# Mutations in an antibody Fv designed against a Paludibacterium denitrificans peptidase-domain protein

The starting design was an antibody Fv modelled against the peptidase S24/S26A/S26B/S26C domain-containing protein of Paludibacterium denitrificans, which it met mainly through its heavy-chain loops.

Target: MERPSLRLIPRATLTIAERLWAKRHGYKKESLFSIVASGDSMEPTIPNGASLIVHRQQEIANGKVHVICRGNECYVKRLYKQMDGSVTIHSDNEKLYREINAKPDDPDTLHVVGLVVSVSFNI

Starting design: VH: QVQLVQSGAEVKKPGASVKVSCKASGYTFEYYSHSWVRQAPGQGIEWMGWILQFFDISNYAQKVQGRVTMTTDRSTSTAYMDLRSLRSDDTAVYYCARGGDTSEPVIGSRNSMDVWGQGTTVTVSS VL: DVVMTQSPLSLPVTLGQPASISCRSSQSLLRSDGYNYLNWFQQRPGQSPRRLIYKASNRSSGVPDRFSGSGSGTDFTLKISRVEAEDVGFYYCMQNVQEPWTFGGGTKVEIK

Structure prediction before any mutation:
């Protein structure tokens, strides 16, 4: 059974709190953006409706959560680099979502947009 | 109203470059991908690539890879397609199209071309 | 690349009669979300294309209900239930299951 991955809903700008957090952690605000995650593919790590702060970078941080696009469709997933140059695209909600292995010669190019550096949500 | 308005016709020599603009109005430009296609005289439609401004990513068809650059200007809500090293077989009408669907933007959804510009005729002749 | 094959290439029609255009893909357009990523576009003489149908069977806003799309997997059909004079032009199918996005060769619809 395959389910839709997390959908990415834009927010206009970082909040004041997010900008202060960025400054404390040495990030330039221009290198960050914020999105709201919709869906359950990264549960329990990222609940539906969570706010994500993303650092723009193309480098994969092995085993960490990233924003990626395959072709023009974009997702929030955990990435693992493989020795053969492929990338394992992992959904933390393993019961409902299967892993995908993106090979370097796949027709849909894998774009690494950034690293998720903060997840926040209301209880 | 959602609208895409392209720059005017161009006549070029082989080896030159052309830059076609596509100005958007009536929607939040940076939330949508924008695609470029072309149609040679009496021929079908060929996809050239897309750009997704919000994430600053693009992808180009292999046939034009290395000769094309797609860019945007958020401040003017304008997409651009720059095609270099022109050849006679680049003669075509070039179209921009918005990727996406309507009422609530979802960044990076799998979109089809729902709104099209009027087209820009590029003629490459010696 | 996904090859898209349309038939017929030319379709002379009588006003008020039905018309049907076929599109076949070299591989399945069905994604794991249950949708077929097949689109239909209309290009009237001297105009830019406009989208008629997306995801195989969904009409775009403002498209008359005489247009309908059907099919699944590799075989798709665009139907016009009663052809009107304004329906003259070229019709293209397109897949966006994978890049490069590819179009069928087109079908010319004309009044005989």
């Amino acid at each position: 059974m395959e389910r839709p991955s997390l959908r990415l809903i834009p927010r206009a700008t970082l909040t004041i709190a997010e900008r202060l957090w960025a400054k404390r952690h040495g990030y330039k605000k221009e290198s960050l953006f914020s999105i709201v995650a919709s869906g359950d593919s990264m549960e329990p790590t990222i609940p539906n409706g969570a706010s994500l702060i993303v650092h723009r970078q193309q480098e994969i941080a092995n085993g960490k959560v990233h924003v990626i696009c395959r072709g023009n469709e974009c997702y929030v997933k955990r990435l693992y680099k493989q020795m053969d140059g492929s990338v394992t695209i992992h959904s933390d909600n393993e019961k409902l979502y299967r892993e995908i292995n993106a090979k370097p010669d796949d027709p849909d190019t894998l774009h690494v947009v950034g690293l998720v550096v903060s997840v926040s949500f209301n209880i | 109203q959602v609208q895409l308005v392209q720059s005017g016709a161009e006549v070029k020599k082989p080896g030159a470059s052309v830059k076609v603009s596509c100005k958007a109005s009536g929607y939040t430009f940076e939330y949508y991908s924008h695609s470029w296609v072309r149609q040679a005289p009496g021929q079908g439609i060929e996809w050239m690539g897309w750009i997704l401004q919000f994430f600053d990513i693009s992808n180009y068809a292999q046939k034009v890879q290395g000769r094309v650059t797609m860019t945007t200007d958020r401040s003017t809500s304008t997409a651009y397609m720059d095609l270099r090293s022109l050849r006679s077989d680049d003669t075509a009408v070039y179209y921009c199209a918005r990727g996406g669907d309507t009422s609530e933007p979802v960044i990076g959804s799998r979109n089809s071309m729902d709104v099209w510009g009027q087209g820009t005729t590029v003629t490459v002749s010696s | 690349d996904v090859v898209m094959t349309q038939s017929p290439l030319s379709l002379p029609v009588t006003l008020g009669q039905p018309a049907s255009i076929s599109c076949r893909s070299s591989q399945s357009l069905l994604r794991s979300d249950g949708y077929n990523y097949l689109n239909w576009f209309q290009q009237r003489p001297g105009q830019s294309p406009r989208r008629l149908i997306y995801k195989a069977s969904n009409r775009s806003s403002g498209v008359p209900d005489r247009f309908s799309g059907s099919g699944s997997g590799t075989d798709f059909t665009l139907k016009i239930s009663r052809v009107e004079a304004e329906d003259v032009g070229f019709y293209y199918c397109m897949q966006n299951v994978q890049e490069p996005w590819t179009f069928g060769g087109g079908t010319k619809v004309e009044i005989k």

Residues are numbered sequentially along each chain, not by an antibody scheme. In CDR-H2, heavy-chain Phe55 sat in a hydrophobic patch formed by target Leu8, Phe33, Val67, Cys69, Cys74 and Val113, flanked by heavy-chain Phe54 and Ile57. CDR-H3 made backbone hydrogen bonds to target Leu8 and Cys74, while heavy-chain Arg110 and light-chain Arg31 formed salt bridges with target Glu73. All structures and outcomes described here were computed, not measured.

1. Heavy-chain Tyr31 to Asp with heavy-chain Ile57 to Phe gave a large predicted loss. Tyr31 had rested on target Pro10, and Ile57 on target Cys69 and His111. The variant could not be placed reliably, so its contacts are unknown. Aspartate may have been a poor partner for the proline ring, or phenylalanine too bulky for the isoleucine site. The starting design remained the working design.

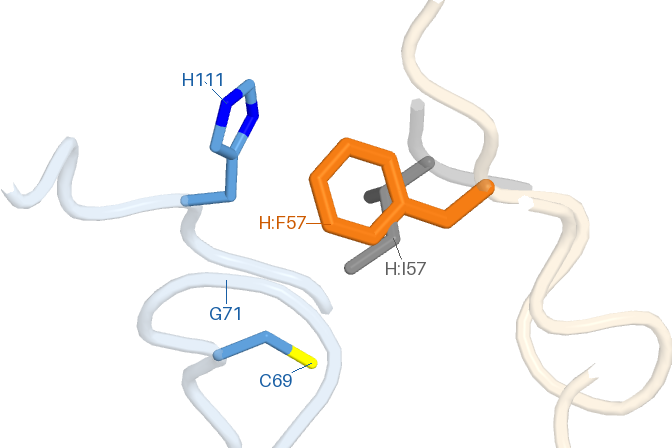
Heavy-chain Ile57 to Phe near target Cys69, Gly71 and His111, with the old side chain gray, the new one orange and target residues blue. Dashes in these pictures mark polar contacts in a single prediction; the text follows the consensus of the predictions, so the two can differ.

2. Heavy-chain Phe54 to Leu with heavy-chain Gly108 to Tyr was predicted to be harmful and was not kept. Phe54 had lain against target Pro10 and Phe33 and made a backbone hydrogen bond to target Arg56; leucine only grazed that arginine. Tyr108 retained the backbone bond to target Cys74 and added packing there, but the Fv shifted, and heavy-chain Ile107 lost its backbone bond to target Leu8. New contacts, including heavy-chain Leu52 against target Cys69 and Asn72, apparently did not compensate.

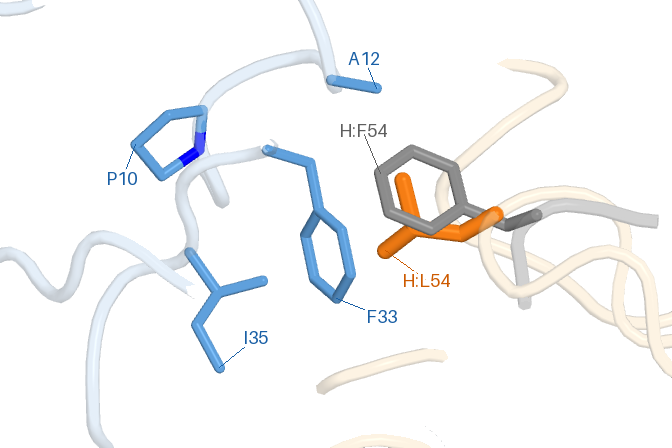
Heavy-chain Phe54 to Leu, with target Pro10, Ala12, Phe33 and Ile35.

3. Changing heavy-chain Phe54 to Tyr and Phe55 to Gln was predicted to weaken binding greatly, and both were discarded. No dependable arrangement of the complex emerged. Both mutations added polarity where phenyl rings had met nonpolar surface, and glutamine probably could not replace the ring among target Leu8, Phe33 and Val67.

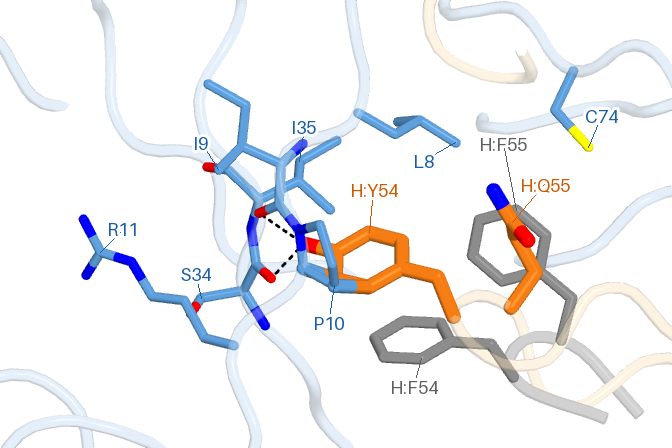
Heavy-chain Phe54 to Tyr and Phe55 to Gln, with target residues including Leu8, Pro10, Ile35 and Cys74.

4. Heavy-chain Leu52 to Phe and Phe54 to Pro together produced a large predicted loss and were dropped. Leu52 had only brushed target Cys74, and the variant's position was too uncertain to show whether a larger residue reached further. Proline removed the ring covering target Pro10 and Phe33 and may also have distorted CDR-H2.

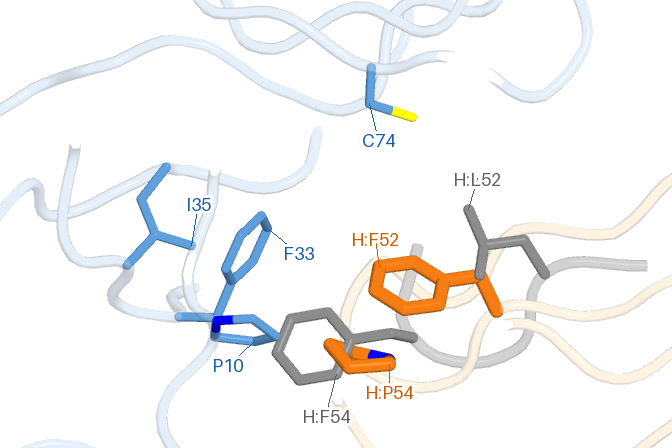
Heavy-chain Leu52 to Phe and Phe54 to Pro, with target Pro10, Phe33, Ile35 and Cys74.

5. Heavy-chain Phe55 to Lys with heavy-chain Gly108 to Phe was predicted to be very harmful, leaving the working design unchanged. The new contacts could not be assigned. Burying a charge in the hydrophobic patch would probably be costly, although replacing the glycine bonded to target Cys74 may also have contributed.

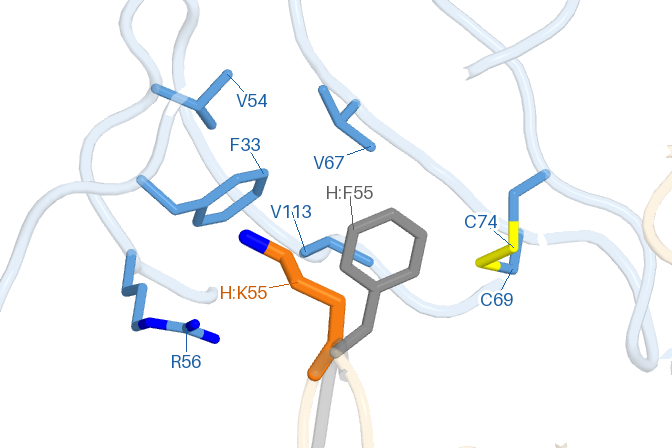
Heavy-chain Phe55 to Lys, overlaid on the working design's pose, with target residues including Phe33, Val67, Cys69 and Val113.

6. Heavy-chain Gly108 to Asp, made alone, brought a large predicted loss and was rejected. Glycine had bonded backbone to backbone with target Cys74, whereas the variant had no trustworthy placement. This close approach may favor glycine's flexibility, and a carboxylate may have been repelled by target Glu73. Size alone seems an incomplete explanation, since tyrosine had preserved the bond in trial 2.

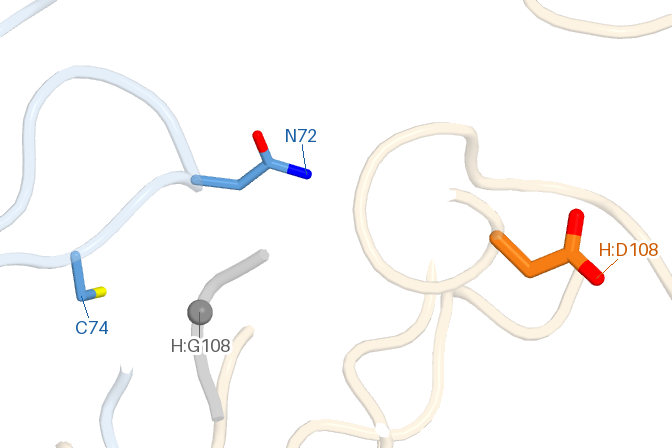
Heavy-chain Gly108 to Asp, overlaid on the working design's pose, with target Asn72 and Cys74.

7. Heavy-chain Phe55 to Glu with light-chain Trp101 to Ser was predicted to weaken binding sharply, and neither was retained. The pair removed aromatic rings from the hydrophobic patch and from target Asn72, and left the binding geometry unresolved. As with glutamine and lysine, a polar residue at heavy-chain position 55 was a plausible cause, though none of these was tested alone.

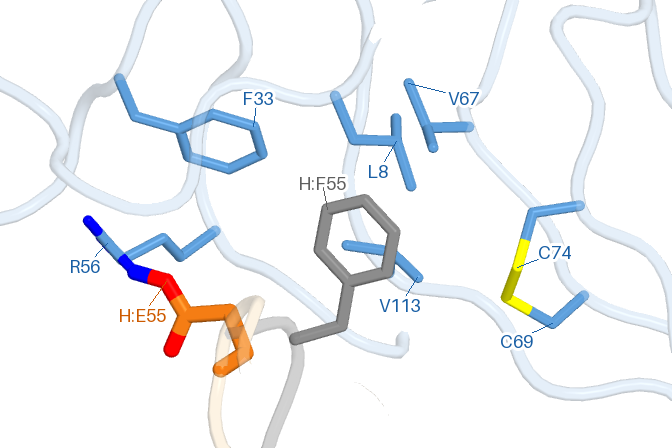
Heavy-chain Phe55 to Glu, with target residues including Leu8, Phe33, Val67 and Val113.

8. Mutating heavy-chain Phe54 to Met and Gly108 to Val gave a large predicted loss, so the working design stood. The variant could not be positioned with confidence. Methionine, like leucine, lacks the flat face that had met target Pro10 and Phe33, and branched valine may have strained the backbone beside target Cys74.

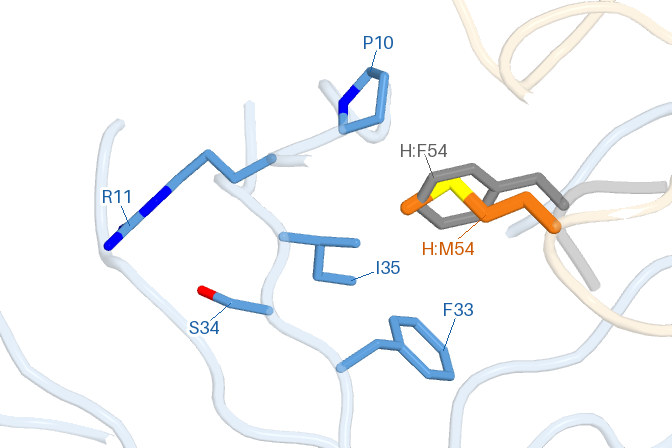
Heavy-chain Phe54 to Met, with target Pro10, Arg11, Phe33, Ser34 and Ile35.

9. Heavy-chain Val106 to Lys with light-chain Gln98 to Ile was predicted to be harmless, but offered no advantage and was not adopted. Lysine exchanged valine's packing against target Arg7 for a salt bridge with target Glu73, while isoleucine touched target Pro107 as glutamine had. Hydrogen bonds formed to target Asn72, but light-chain Arg31 lost its bridge to Glu73, and backbone bonds to target Cys74 and Asp108 disappeared. These exchanges seem to have cancelled out.

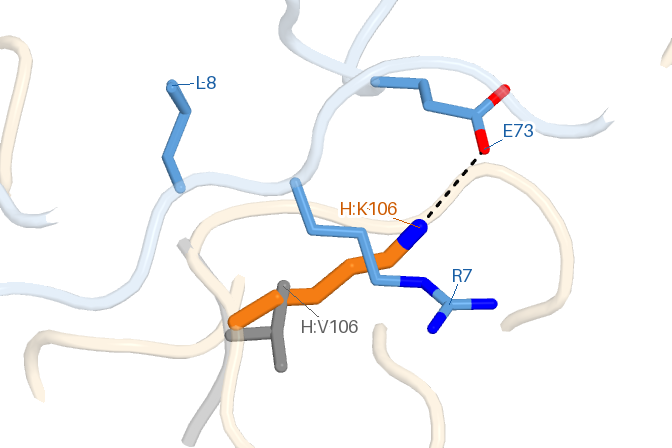
Heavy-chain Val106 to Lys, with target Arg7, Leu8 and Glu73.

10. Heavy-chain Asp56 to Arg was predicted to strengthen binding and entered the working design. Aspartate had made no consistent target contact; the new arginine lay against target Arg56. Arginines can stack despite their like charges, so the added packing may have outweighed repulsion, but the contacts only partly explain the result.

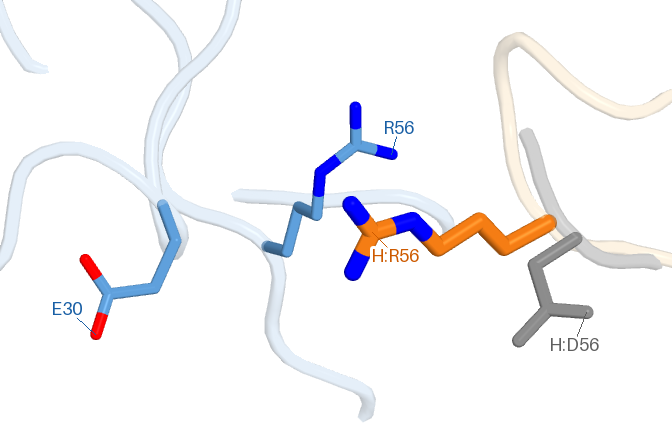
Heavy-chain Asp56 to Arg, with target Glu30 and Arg56.

11. Heavy-chain Ser33 to Phe with heavy-chain Gly99 to Leu yielded a predicted gain, and both were carried forward. Neither small residue had steadily engaged the target. Both replacements packed against target Asn72, and the phenylalanine also reached target Cys74, suggesting that the pair filled unused space. Heavy-chain Trp50, Pro105 and Arg110 gained contacts with target His111, Pro10 and Arg70, respectively, although heavy-chain Gly108 lost its bond to Cys74.

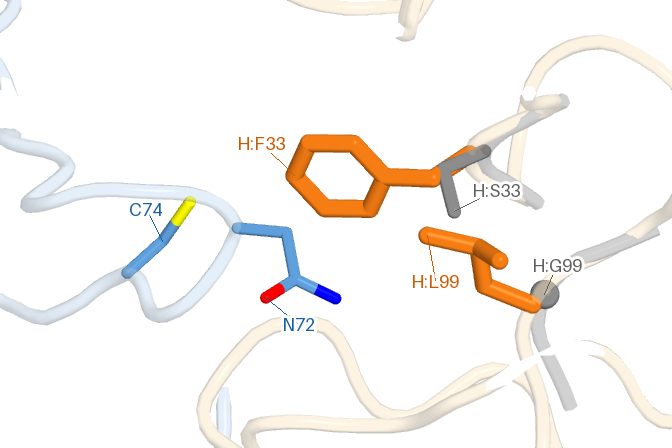
Heavy-chain Ser33 to Phe and Gly99 to Leu, with target Asn72 and Cys74.

12. Heavy-chain Asn111 to Asp with light-chain Trp101 to Glu was predicted to be helpful, and both joined the working design. Aspartate kept the backbone hydrogen bond to target Asn72, while glutamate gave up most of tryptophan's contact with that residue. Heavy-chain Gly108 regained its bond to target Cys74, but heavy-chain Tyr31 and Pro105 lost packing against target Ala12 and Pro10, respectively. CDR-H3 may have settled more favorably; the mutated residues' own contacts do not explain the gain.

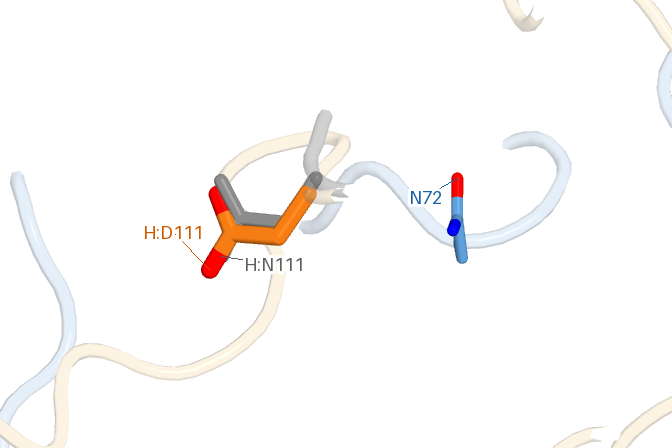
Heavy-chain Asn111 to Asp, with target Asn72.

13. Heavy-chain Phe54 to Arg and Asn59 to Ala led to a predicted loss and were set aside. Arginine kept the backbone bond to target Arg56 and added a hydrogen bond to the backbone of target Ser34, but gave up the packing against target Pro10 and Phe33. Alanine scarcely reached target His111, on which asparagine had rested. The lost packing probably outweighed the new bond.

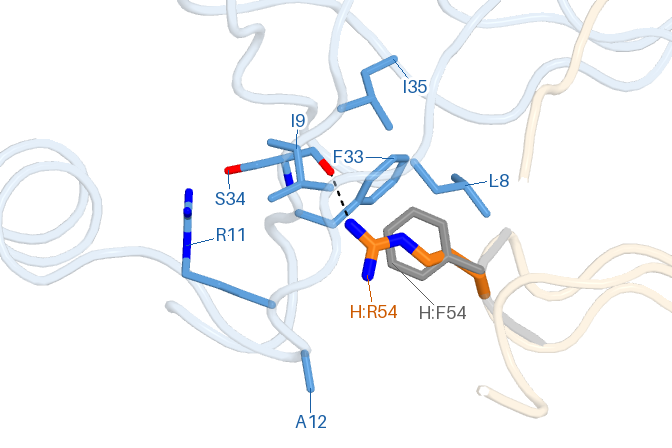
Heavy-chain Phe54 to Arg, with target residues including Phe33, Ser34 and Ile35.

14. Heavy-chain Arg56 to Phe with heavy-chain Ile107 to Trp was predicted to weaken binding and was not kept. Phenylalanine still met target Arg56, without the charge repulsion. Tryptophan spread across target Leu8, Pro10 and Cys74, but its backbone bonded to Cys74, whereas isoleucine's had bonded to Leu8. Heavy-chain Gly108 lost its Cys74 bond and heavy-chain Phe54 its Pro10 contact, suggesting that the bulky indole displaced its neighbors.

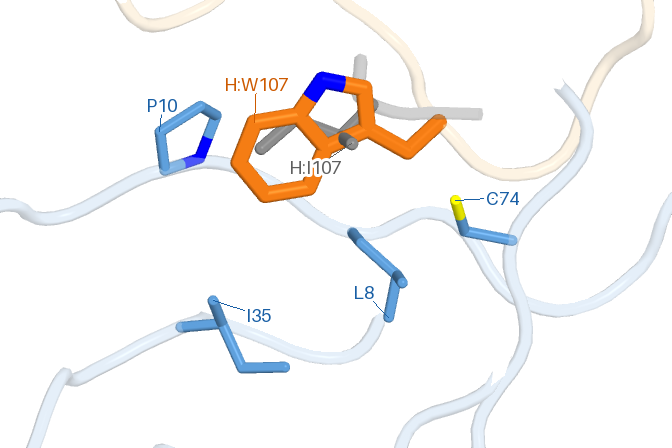
Heavy-chain Ile107 to Trp, with target Leu8, Pro10, Ile35 and Cys74.

The best design overall was that of trial 12, a large predicted gain over the start with a confidently modelled interface. It carried heavy-chain Ser33 to Phe, Asp56 to Arg, Gly99 to Leu and Asn111 to Asp, plus light-chain Trp101 to Glu.

Final design: VH: QVQLVQSGAEVKKPGASVKVSCKASGYTFEYYFHSWVRQAPGQGIEWMGWILQFFRISNYAQKVQGRVTMTTDRSTSTAYMDLRSLRSDDTAVYYCARLGDTSEPVIGSRDSMDVWGQGTTVTVSS VL: DVVMTQSPLSLPVTLGQPASISCRSSQSLLRSDGYNYLNWFQQRPGQSPRRLIYKASNRSSGVPDRFSGSGSGTDFTLKISRVEAEDVGFYYCMQNVQEPETFGGGTKVEIK

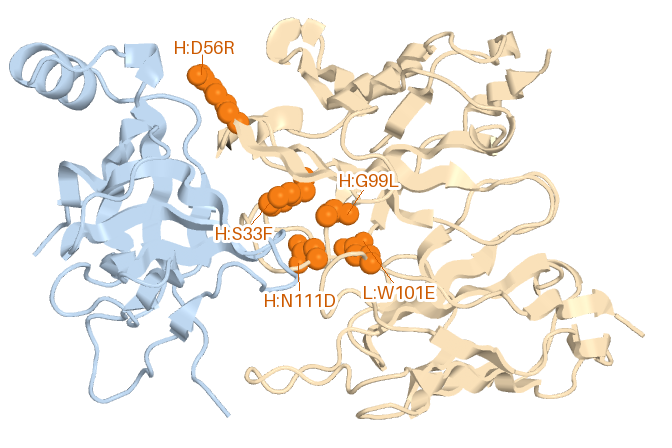
The final complex, with the target pale blue, the binder pale orange and side chains that differ from the start as orange spheres.

Against this target, the predictions favor a hydrophobic heavy-chain core: Phe55 in the patch around target Val67, Phe54 over target Pro10 and Phe33, and Ile57 beside target Cys69. They favor keeping heavy-chain Ile107 and Gly108 for backbone pairing with target Leu8 and Cys74, while heavy-chain Arg110 and light-chain Arg31, never varied, supplied positive charge for target Glu73. Predicted gains came from engaging idle heavy-chain positions, with arginine at 56 and, jointly, large nonpolar residues at 33 and 99 around target Asn72. Acidic residues at heavy-chain 111 and light-chain 101 were also favored as a pair, for unclear reasons. The predictions disfavor aspartate at heavy-chain 108 and, on the weaker evidence of paired mutations, other replacements of that glycine, polar or charged residues at heavy-chain 55, loss of heavy-chain Phe54, and tryptophan at heavy-chain 107.